Reshaping a nanobody against a Nudix hydrolase domain

The starting design is a 118-residue nanobody modelled against a Nudix hydrolase domain-containing protein from Pseudomonadota. All structures and binding outcomes here are computed predictions, not measurements.

Target sequence: MATVGVKAMIINDKSEILLVKHTYMSGWHLPGGGVEPGETPKTAIIREIREETGIAVQGEPHLFAIYTHQIMGASDYPMLYIVKDFMSMAKAKLCSEIAKAQWFHVQDLPADITESTQLRIKEYLEGLPPAERW

Starting binder: QVKLEESGGGLVQAGGSLRLSCAASGRTSGIIAMGWFRQTPGKERELVAAIGWRDGTTHYADSVKGRFTISRDNAKSTVYLQMNSLKPEDTAVYYCAATEPSFDIFYWGPGTQVTVSS

In silico complex, binder last:
Amino acid sequence: MATVGVKAMIINDKSEILLVKHTYMSGWHLPGGGVEPGETPKTAIIREIREETGIAVQGEPHLFAIYTHQIMGASDYPMLYIVKDFMSMAKAKLCSEIAKAQWFHVQDLPADITESTQLRIKEYLEGLPPAERW
Amino acid sequence: QVKLEESGGGLVQAGGSLRLSCAASGRTSGIIAMGWFRQTPGKERELVAAIGWRDGTTHYADSVKGRFTISRDNAKSTVYLQMNSLKPEDTAVYYCAATEPSFDIFYWGPGTQVTVSS
């Protein structure tokens, strides 16, 4: 069994990355979600960003890499997009599933950031070859 | 939102059996796998068994292989853990869990105590 997902690294001109935290889960992580049947990955990430953060993506999200992720015996293939062109609607209401959405400077990431999120940010900022596994 | 509710825990003598149930409700269409973790005091939660939502592929911790069986009832959105030949070492809080694509996210149930007396 395999599924496809999308994740977004949304970066502003102050070198801050937007992270989210769900109401019933721990840890800060990248916004994202599953790709629905018949949906393109680009459409999926634009939708997920709007739903989770209220941000309207402008221009073209840039596909950075595709990863393999094993989770509870299932295979998932997250696609990581870089988003630098957007209209911030940060004062819009968060959906009920998201407890917080917050900008963090890349040099001041939260202590309870998920390990995978931290690794992806490091890869992008340092220009490292993307890992094969999430 | 996905809500998970466990049932079936309790006290049982060594060599006995228990059957745990976990019902999923809410927006369950995004779930790709469900399963069971357990936690003893002073230790981290460990995966016990998992089942793929679509293909039914199962996965077991080495410590429970041959004794525990995970199964799913698609019509009821429910997973079961049949625990046979129970040992005192199986004593733990058992948590139902579910996960969705690309979130690194688990939905957790509140947990159910399983106590195996010698």

Numbering is sequential along each chain, not an antibody scheme. The binder's third loop, CDR3, lies against the target's strands, where binder Ser102 hydrogen-bonds to target Val6, Lys7 and Asp76. Binder Phe37, Ala50, Thr99 and Phe106 gather around target Met72. Elsewhere, binder Gln1 and Tyr107 meet target Tyr24, and binder Arg27 forms a salt bridge with target Glu97.

Every change is in the binder. Each mutant is built on and compared with the best design so far, called the parent.

1. With R54S+S102G+F106L, binding is expected to increase relative to the parent. In CDR3, Gly102 gives up the serine's hydrogen bond to target Val6 but keeps its backbone bonds to target Lys7 and Asp76. Leu106 rests against target Ile71 and Met72 as the phenylalanine did, while Ser54 in CDR2 only grazes target Met1, where the arginine lay. Glycine may ease a tight fit against the strands, but no change can be credited alone. This mutant becomes the parent.

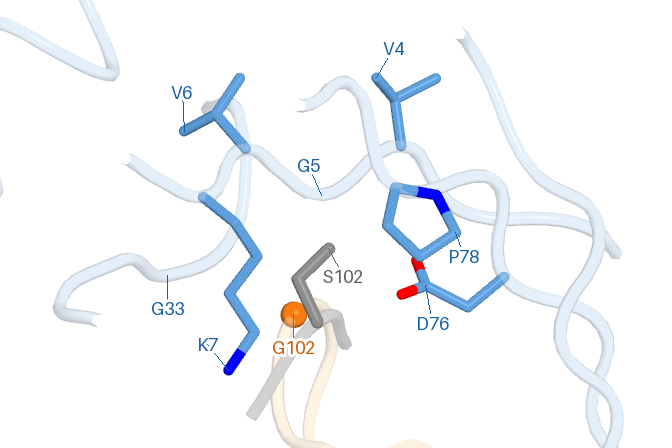
S102G near target Val6, Lys7 and Asp76, with the old side chain in gray, the new in orange and target residues in blue. The close-ups each come from a single predicted structure, whose polar contacts are dashed; the text follows the consensus of the predictions, so the two can differ.

2. A50V is predicted to strongly disfavor binding. Ala50 in CDR2 touches target Met72, and with valine there the binder has no reliable placement. Valine is also hydrophobic, so the likely problem is its branched bulk in a space the methionine already fills. The parent stays.

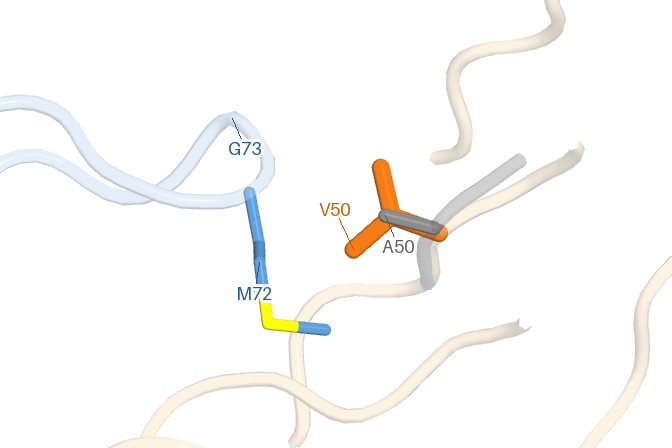
A50V beside target Met72 and Gly73.

3. For predicted binding, Y107S is of little consequence. The CDR3 tyrosine lies against target Tyr24 and Met25, whereas serine only brushes Met25. Binder Gln1 gains a backbone hydrogen bond to target Glu97. Either the ring contributes little or the new bond offsets its loss. The parent keeps Tyr107.

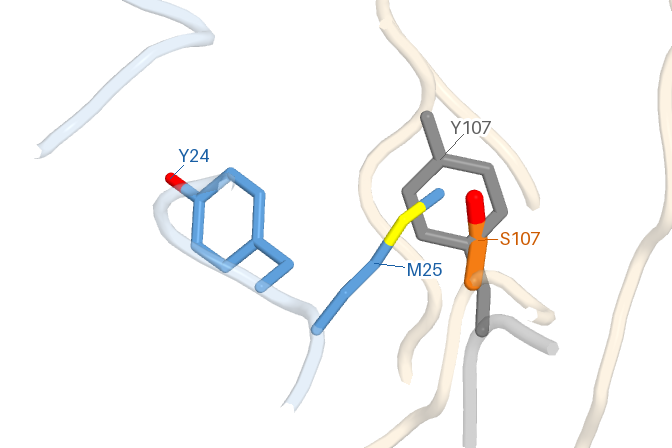
Y107S beside target Tyr24 and Met25.

4. F103E+D104R probably makes a much worse binder. In the parent's CDR3, Phe103 touches target His22, and Asp104 forms a salt bridge with target Lys7 and a hydrogen bond with target Ser116. The mutant yields no trustworthy complex. Arginine would put a positive charge near the lysine, and glutamate would replace an aromatic surface with a charge; either could be costly. Neither is kept.

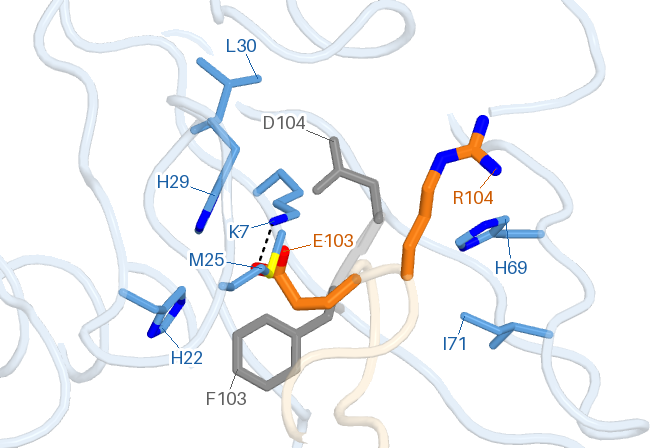
F103E+D104R among target Lys7, His22, Met25 and His29.

5. With G35R+I105V, predicted engagement with the target fades sharply. Gly35 in CDR1 just reaches target Met72, and Ile105 in CDR3 leans on target Met25. The mutant cannot be placed with confidence. A long, charged arginine plausibly crowds the space around Met72, although the shorter valine may also matter. The parent is unchanged.

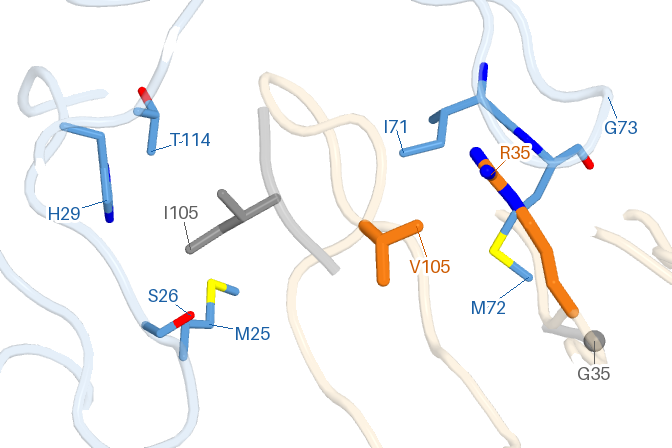
G35R+I105V laid onto the parent's pose, near target Met25, Ile71 and Met72.

6. Once H59E+D104P is introduced, binding is expected to decrease. His59 in CDR2 normally lies against target Gly73, while binder Asp104 pairs with target Lys7. Proline removes that charge and restricts the backbone, and glutamate adds a charge with no evident partner. The mutant's position is uncertain, so both explanations remain guesses. The pair is dropped.

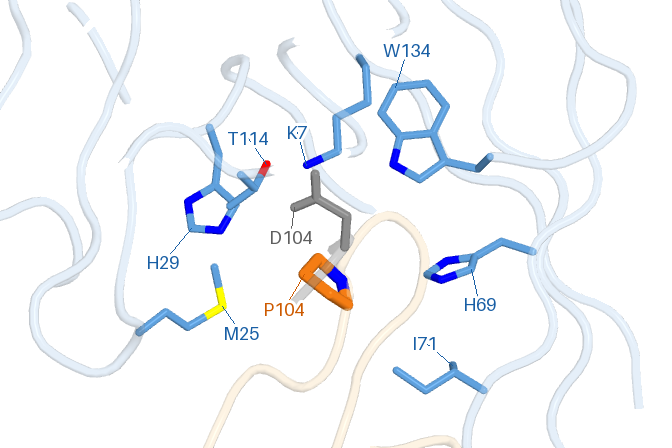
D104P near target Lys7, His69 and Trp134.

7. I105S, within CDR3, is predicted to favor binding. Serine preserves the isoleucine's contact with target Met25 and adds a hydrogen bond to the backbone of target Ser26. This target loop offers polar groups as well as a hydrophobic side chain, which may explain why a small hydroxyl-bearing residue suits it. Ser105 is carried forward.

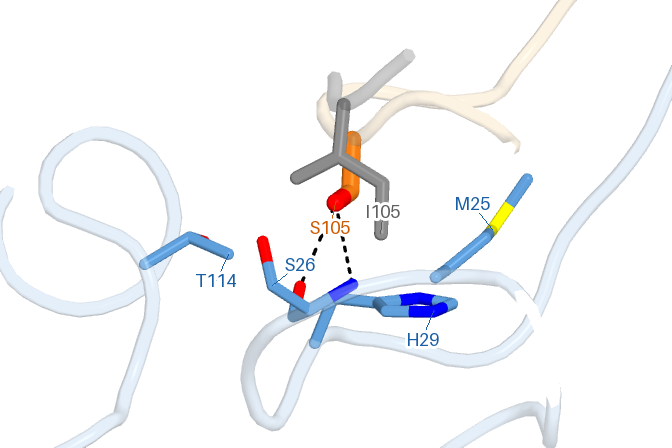
I105S beside target Met25, Ser26 and His29.

8. For modelled binding, A97L+G102N+D104N is very harmful. In the parent's CDR3, Ala97 touches target Met72 and Gly102 bonds through its backbone to target Lys7 and Asp76. Binder Asp104 holds its salt bridge and hydrogen-bonds to target Thr114, Ser116, Thr117 and Trp134. No dependable arrangement emerges for the mutant. Enlarging the small residues may cause crowding, and neutral asparagine cannot form the salt bridge. The parent stays.

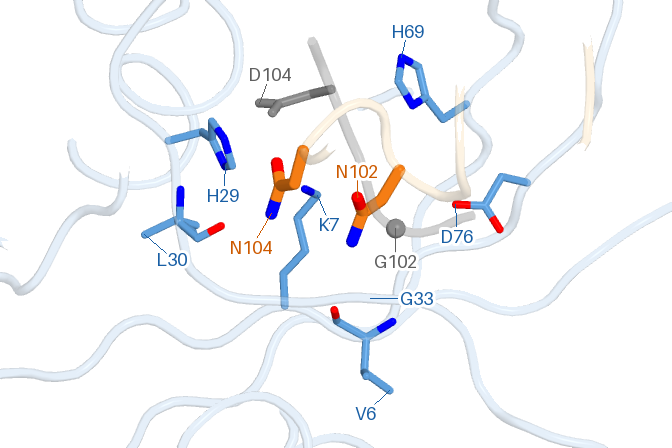
G102N+D104N superposed on the parent's pose, near target Lys7, Gly33 and Asp76.

9. G102I is predicted to give a worse binder. Isoleucine adds packing against target Gly5, Lys7, Gly33 and Pro78 and keeps the backbone bond to Asp76, but not that to Lys7. Its neighbors also suffer: binder Pro101 loses its backbone bond to target Gly34, and binder Asp104 loses its salt bridge and its packing against target Trp134. Binder Arg27 gains a salt bridge to target Glu97, apparently too little compensation. The added bulk seems to unseat the loop, and Gly102 stays.

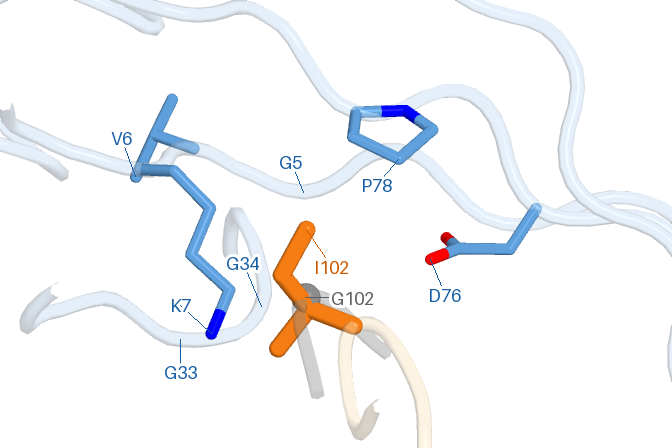
G102I among target Gly5, Lys7, Gly33, Asp76 and Pro78.

10. With G52T+D104T, predicted engagement intensifies. Thr52 in CDR2 reaches target Gly73, where glycine had no steady contact. Thr104 gives up the salt bridge and the bonds to target Thr114, Ser116 and Thr117, but fits against target Lys7, His69, Pro78 and Trp134, still hydrogen-bonding to the tryptophan. Binder Phe103 gains a backbone bond to target Lys7, binder Gln1 bonds to target Thr23, and binder Ala33 replaces Ala97 against target Met72. Threonine's methyl and hydroxyl may suit the partly nonpolar site around position 104, though the credit cannot be divided. Both changes enter the parent.

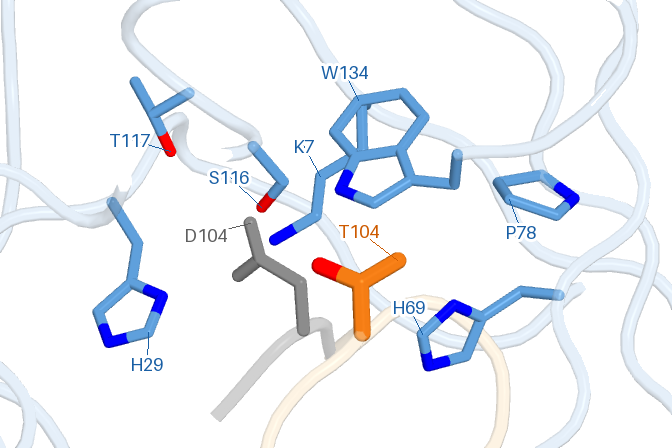
D104T among target Lys7, His69, Pro78 and Trp134.

11. With T52S+A98V+F103G, binding is expected to fall far below the parent's. Binder Phe103 lies against target His22, Met25 and Gly33 and bonds to Lys7; glycine merely skims target His69 and Asp76. Binder Ser52 loses target Gly73, and binder Val98 loses the alanine's faint contact with target Met72. Binder Gln1 and Ala33 lose interactions too, suggesting a wider shift. Removing the ring is a plausible cause, but is not isolated. None is kept.

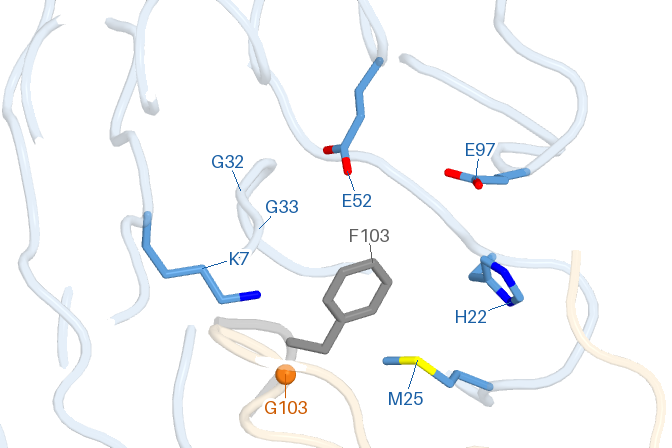
F103G near target Lys7, His22, Met25 and Gly33.

12. A50L+L106V is predicted to weigh heavily against binding. Both parent residues touch target Met72, and Leu106 also meets target Ile71. Adding volume on one side and removing it on the other leaves no convincing complex. As with A50V, crowding at position 50 is a reasonable suspect. The parent stands.

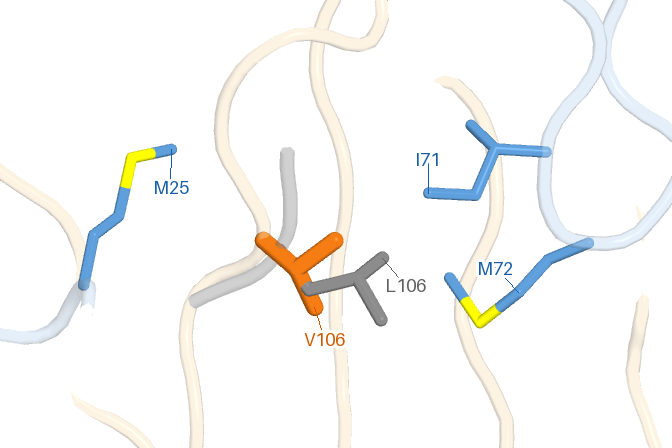
L106V laid onto the parent's pose, beside target Met25, Ile71 and Met72.

13. For computed binding, A50R+T52M+G102Y is very damaging. The parent's small residues sit against target Met72, Gly73, and the strands bearing Lys7 and Asp76, respectively. All become much larger, and the binder finds no reliable position. Bulk at either 50 or 102 is unfavorable alone, so this result says little about methionine at 52. The mutant is discarded.

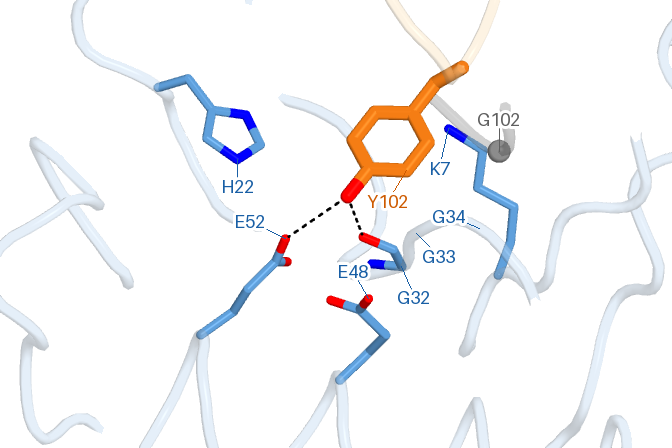
G102Y near target Lys7, His22, Gly33 and Glu52.

14. H59N+G102V+S105L is expected to be a far poorer binder. In the parent, His59 touches target Gly73, Ser105 touches target Met25, and Gly102 bonds to the target's strands. The mutant's placement is too uncertain to read new contacts. Valine branches next to the backbone like isoleucine, so it may disturb position 102 similarly, but the other changes could contribute. The parent stays.

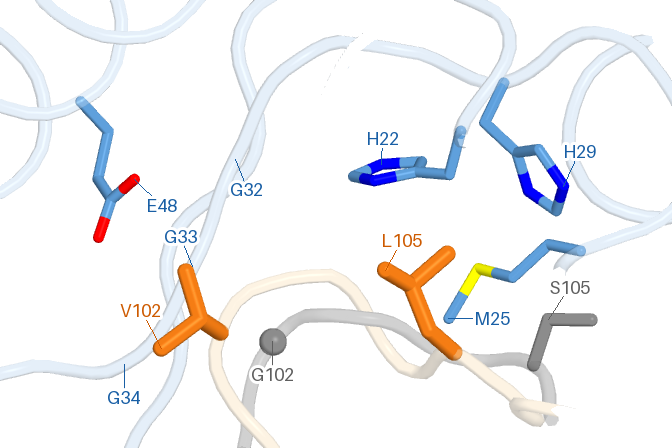
G102V+S105L superposed on the parent's pose, near target Met25, His29 and Gly33.

15. With F103L+T104D+S105L, modelled engagement fades. Binder Asp104 recovers its salt bridge to target Lys7 and its bonds to target Thr114, Ser116 and Thr117, while binder Leu105 reaches Thr114 as well as Met25. However, binder Leu103 retains only target Met25, and binder Tyr107 and Trp108 lose their hold on target Tyr24. Restoring an attractive charge pair evidently does not guarantee a better interface overall. These changes are not kept.

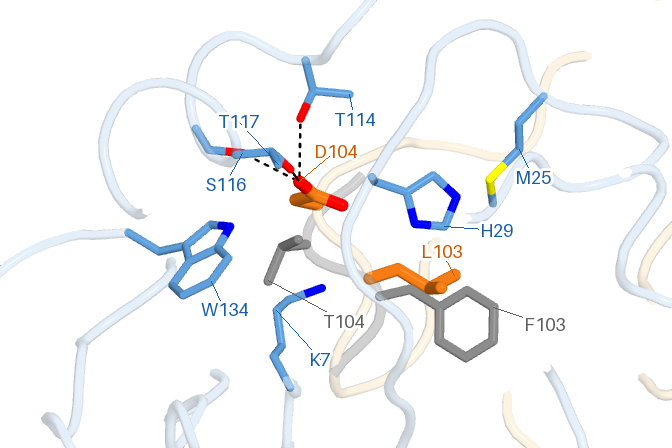
F103L+T104D among target Lys7, Met25, Thr114 and Trp134.

16. Once T99Y is introduced, binding is expected to increase. The CDR3 threonine touches target Ile71 and Met72. Tyrosine leaves Met72, extends across target His69, Ile71 and Asp76, and hydrogen-bonds to that aspartate. Its ring appears to cover the strand surface while delivering a hydroxyl to a polar partner. Binder Ile32 also gains contact with target Thr3, binder Thr104 a backbone bond to target His69, and binder Ser105 a hydrogen bond to target His29. This mutant becomes the parent.

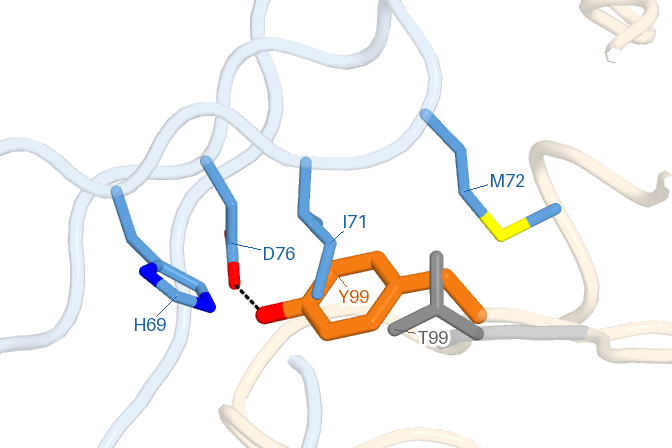
T99Y beside target His69, Ile71, Met72 and Asp76.

17. S54N+Y99W+F103Y is predicted to strongly disfavor binding. Binder Trp99 touches target Ile71, Ala74 and Asp76 but loses His69 and the hydrogen bond to Asp76. Binder Tyr103 keeps the ring contacts and bonds to target Glu52, yet loses the backbone bond to target Lys7. Binder Asn54 loosens from target Met1, and binder Ile32 and His59 lose their packing, although Ser105 regains target Met25. The larger aromatics may displace the loops. The parent is retained.

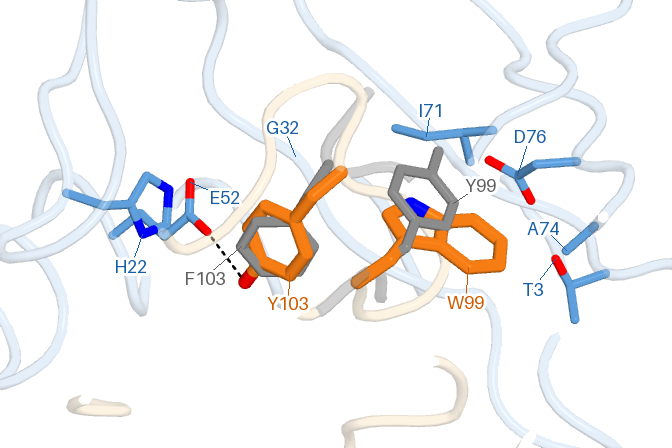
Y99W+F103Y near target His22, Glu52, Ile71 and Asp76.

The best design overall is mutant 16, which carries G52T+R54S+T99Y+S102G+D104T+I105S+F106L. It is predicted to bind far better than the starting design, and its interface is modelled with confidence.

Final binder: QVKLEESGGGLVQAGGSLRLSCAASGRTSGIIAMGWFRQTPGKERELVAAITWSDGTTHYADSVKGRFTISRDNAKSTVYLQMNSLKPEDTAVYYCAAYEPGFTSLYWGPGTQVTVSS

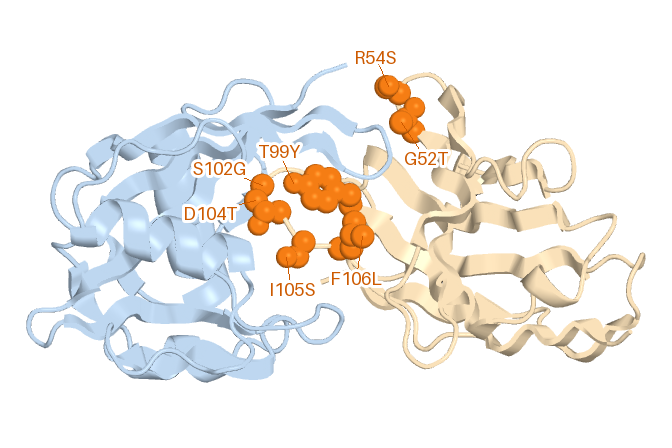
The whole final complex, with the target in pale blue, the binder in pale orange and side chains that differ from the start as orange spheres.

The predictions favor a CDR3 whose backbone lies close to the target's strands, with binder residues 101 to 104 hydrogen-bonding to target Gly34, Lys7, Asp76 and His69. Single changes support tyrosine at binder position 99 to reach target Asp76, glycine over a bulky residue at 102, and a small polar serine at 105. Phenylalanine at 103, against target His22 and Met25, and compact threonines at 52 and 104 also appear favored, though that evidence comes from combined changes. Target Met72 is best accommodated by binder Ala33, Phe37, Ala50 and Leu106, a hydrophobic lining that leaves it room. Binder position 107 tolerates serine.

Above all, the predictions argue against added bulk at binder positions 50 and 102. Less directly, they warn against arginine at 35, removing the ring at 103, and arginine or proline at 104. A new side-chain contact seems a poor trade when it costs the loop its backbone hydrogen bonds.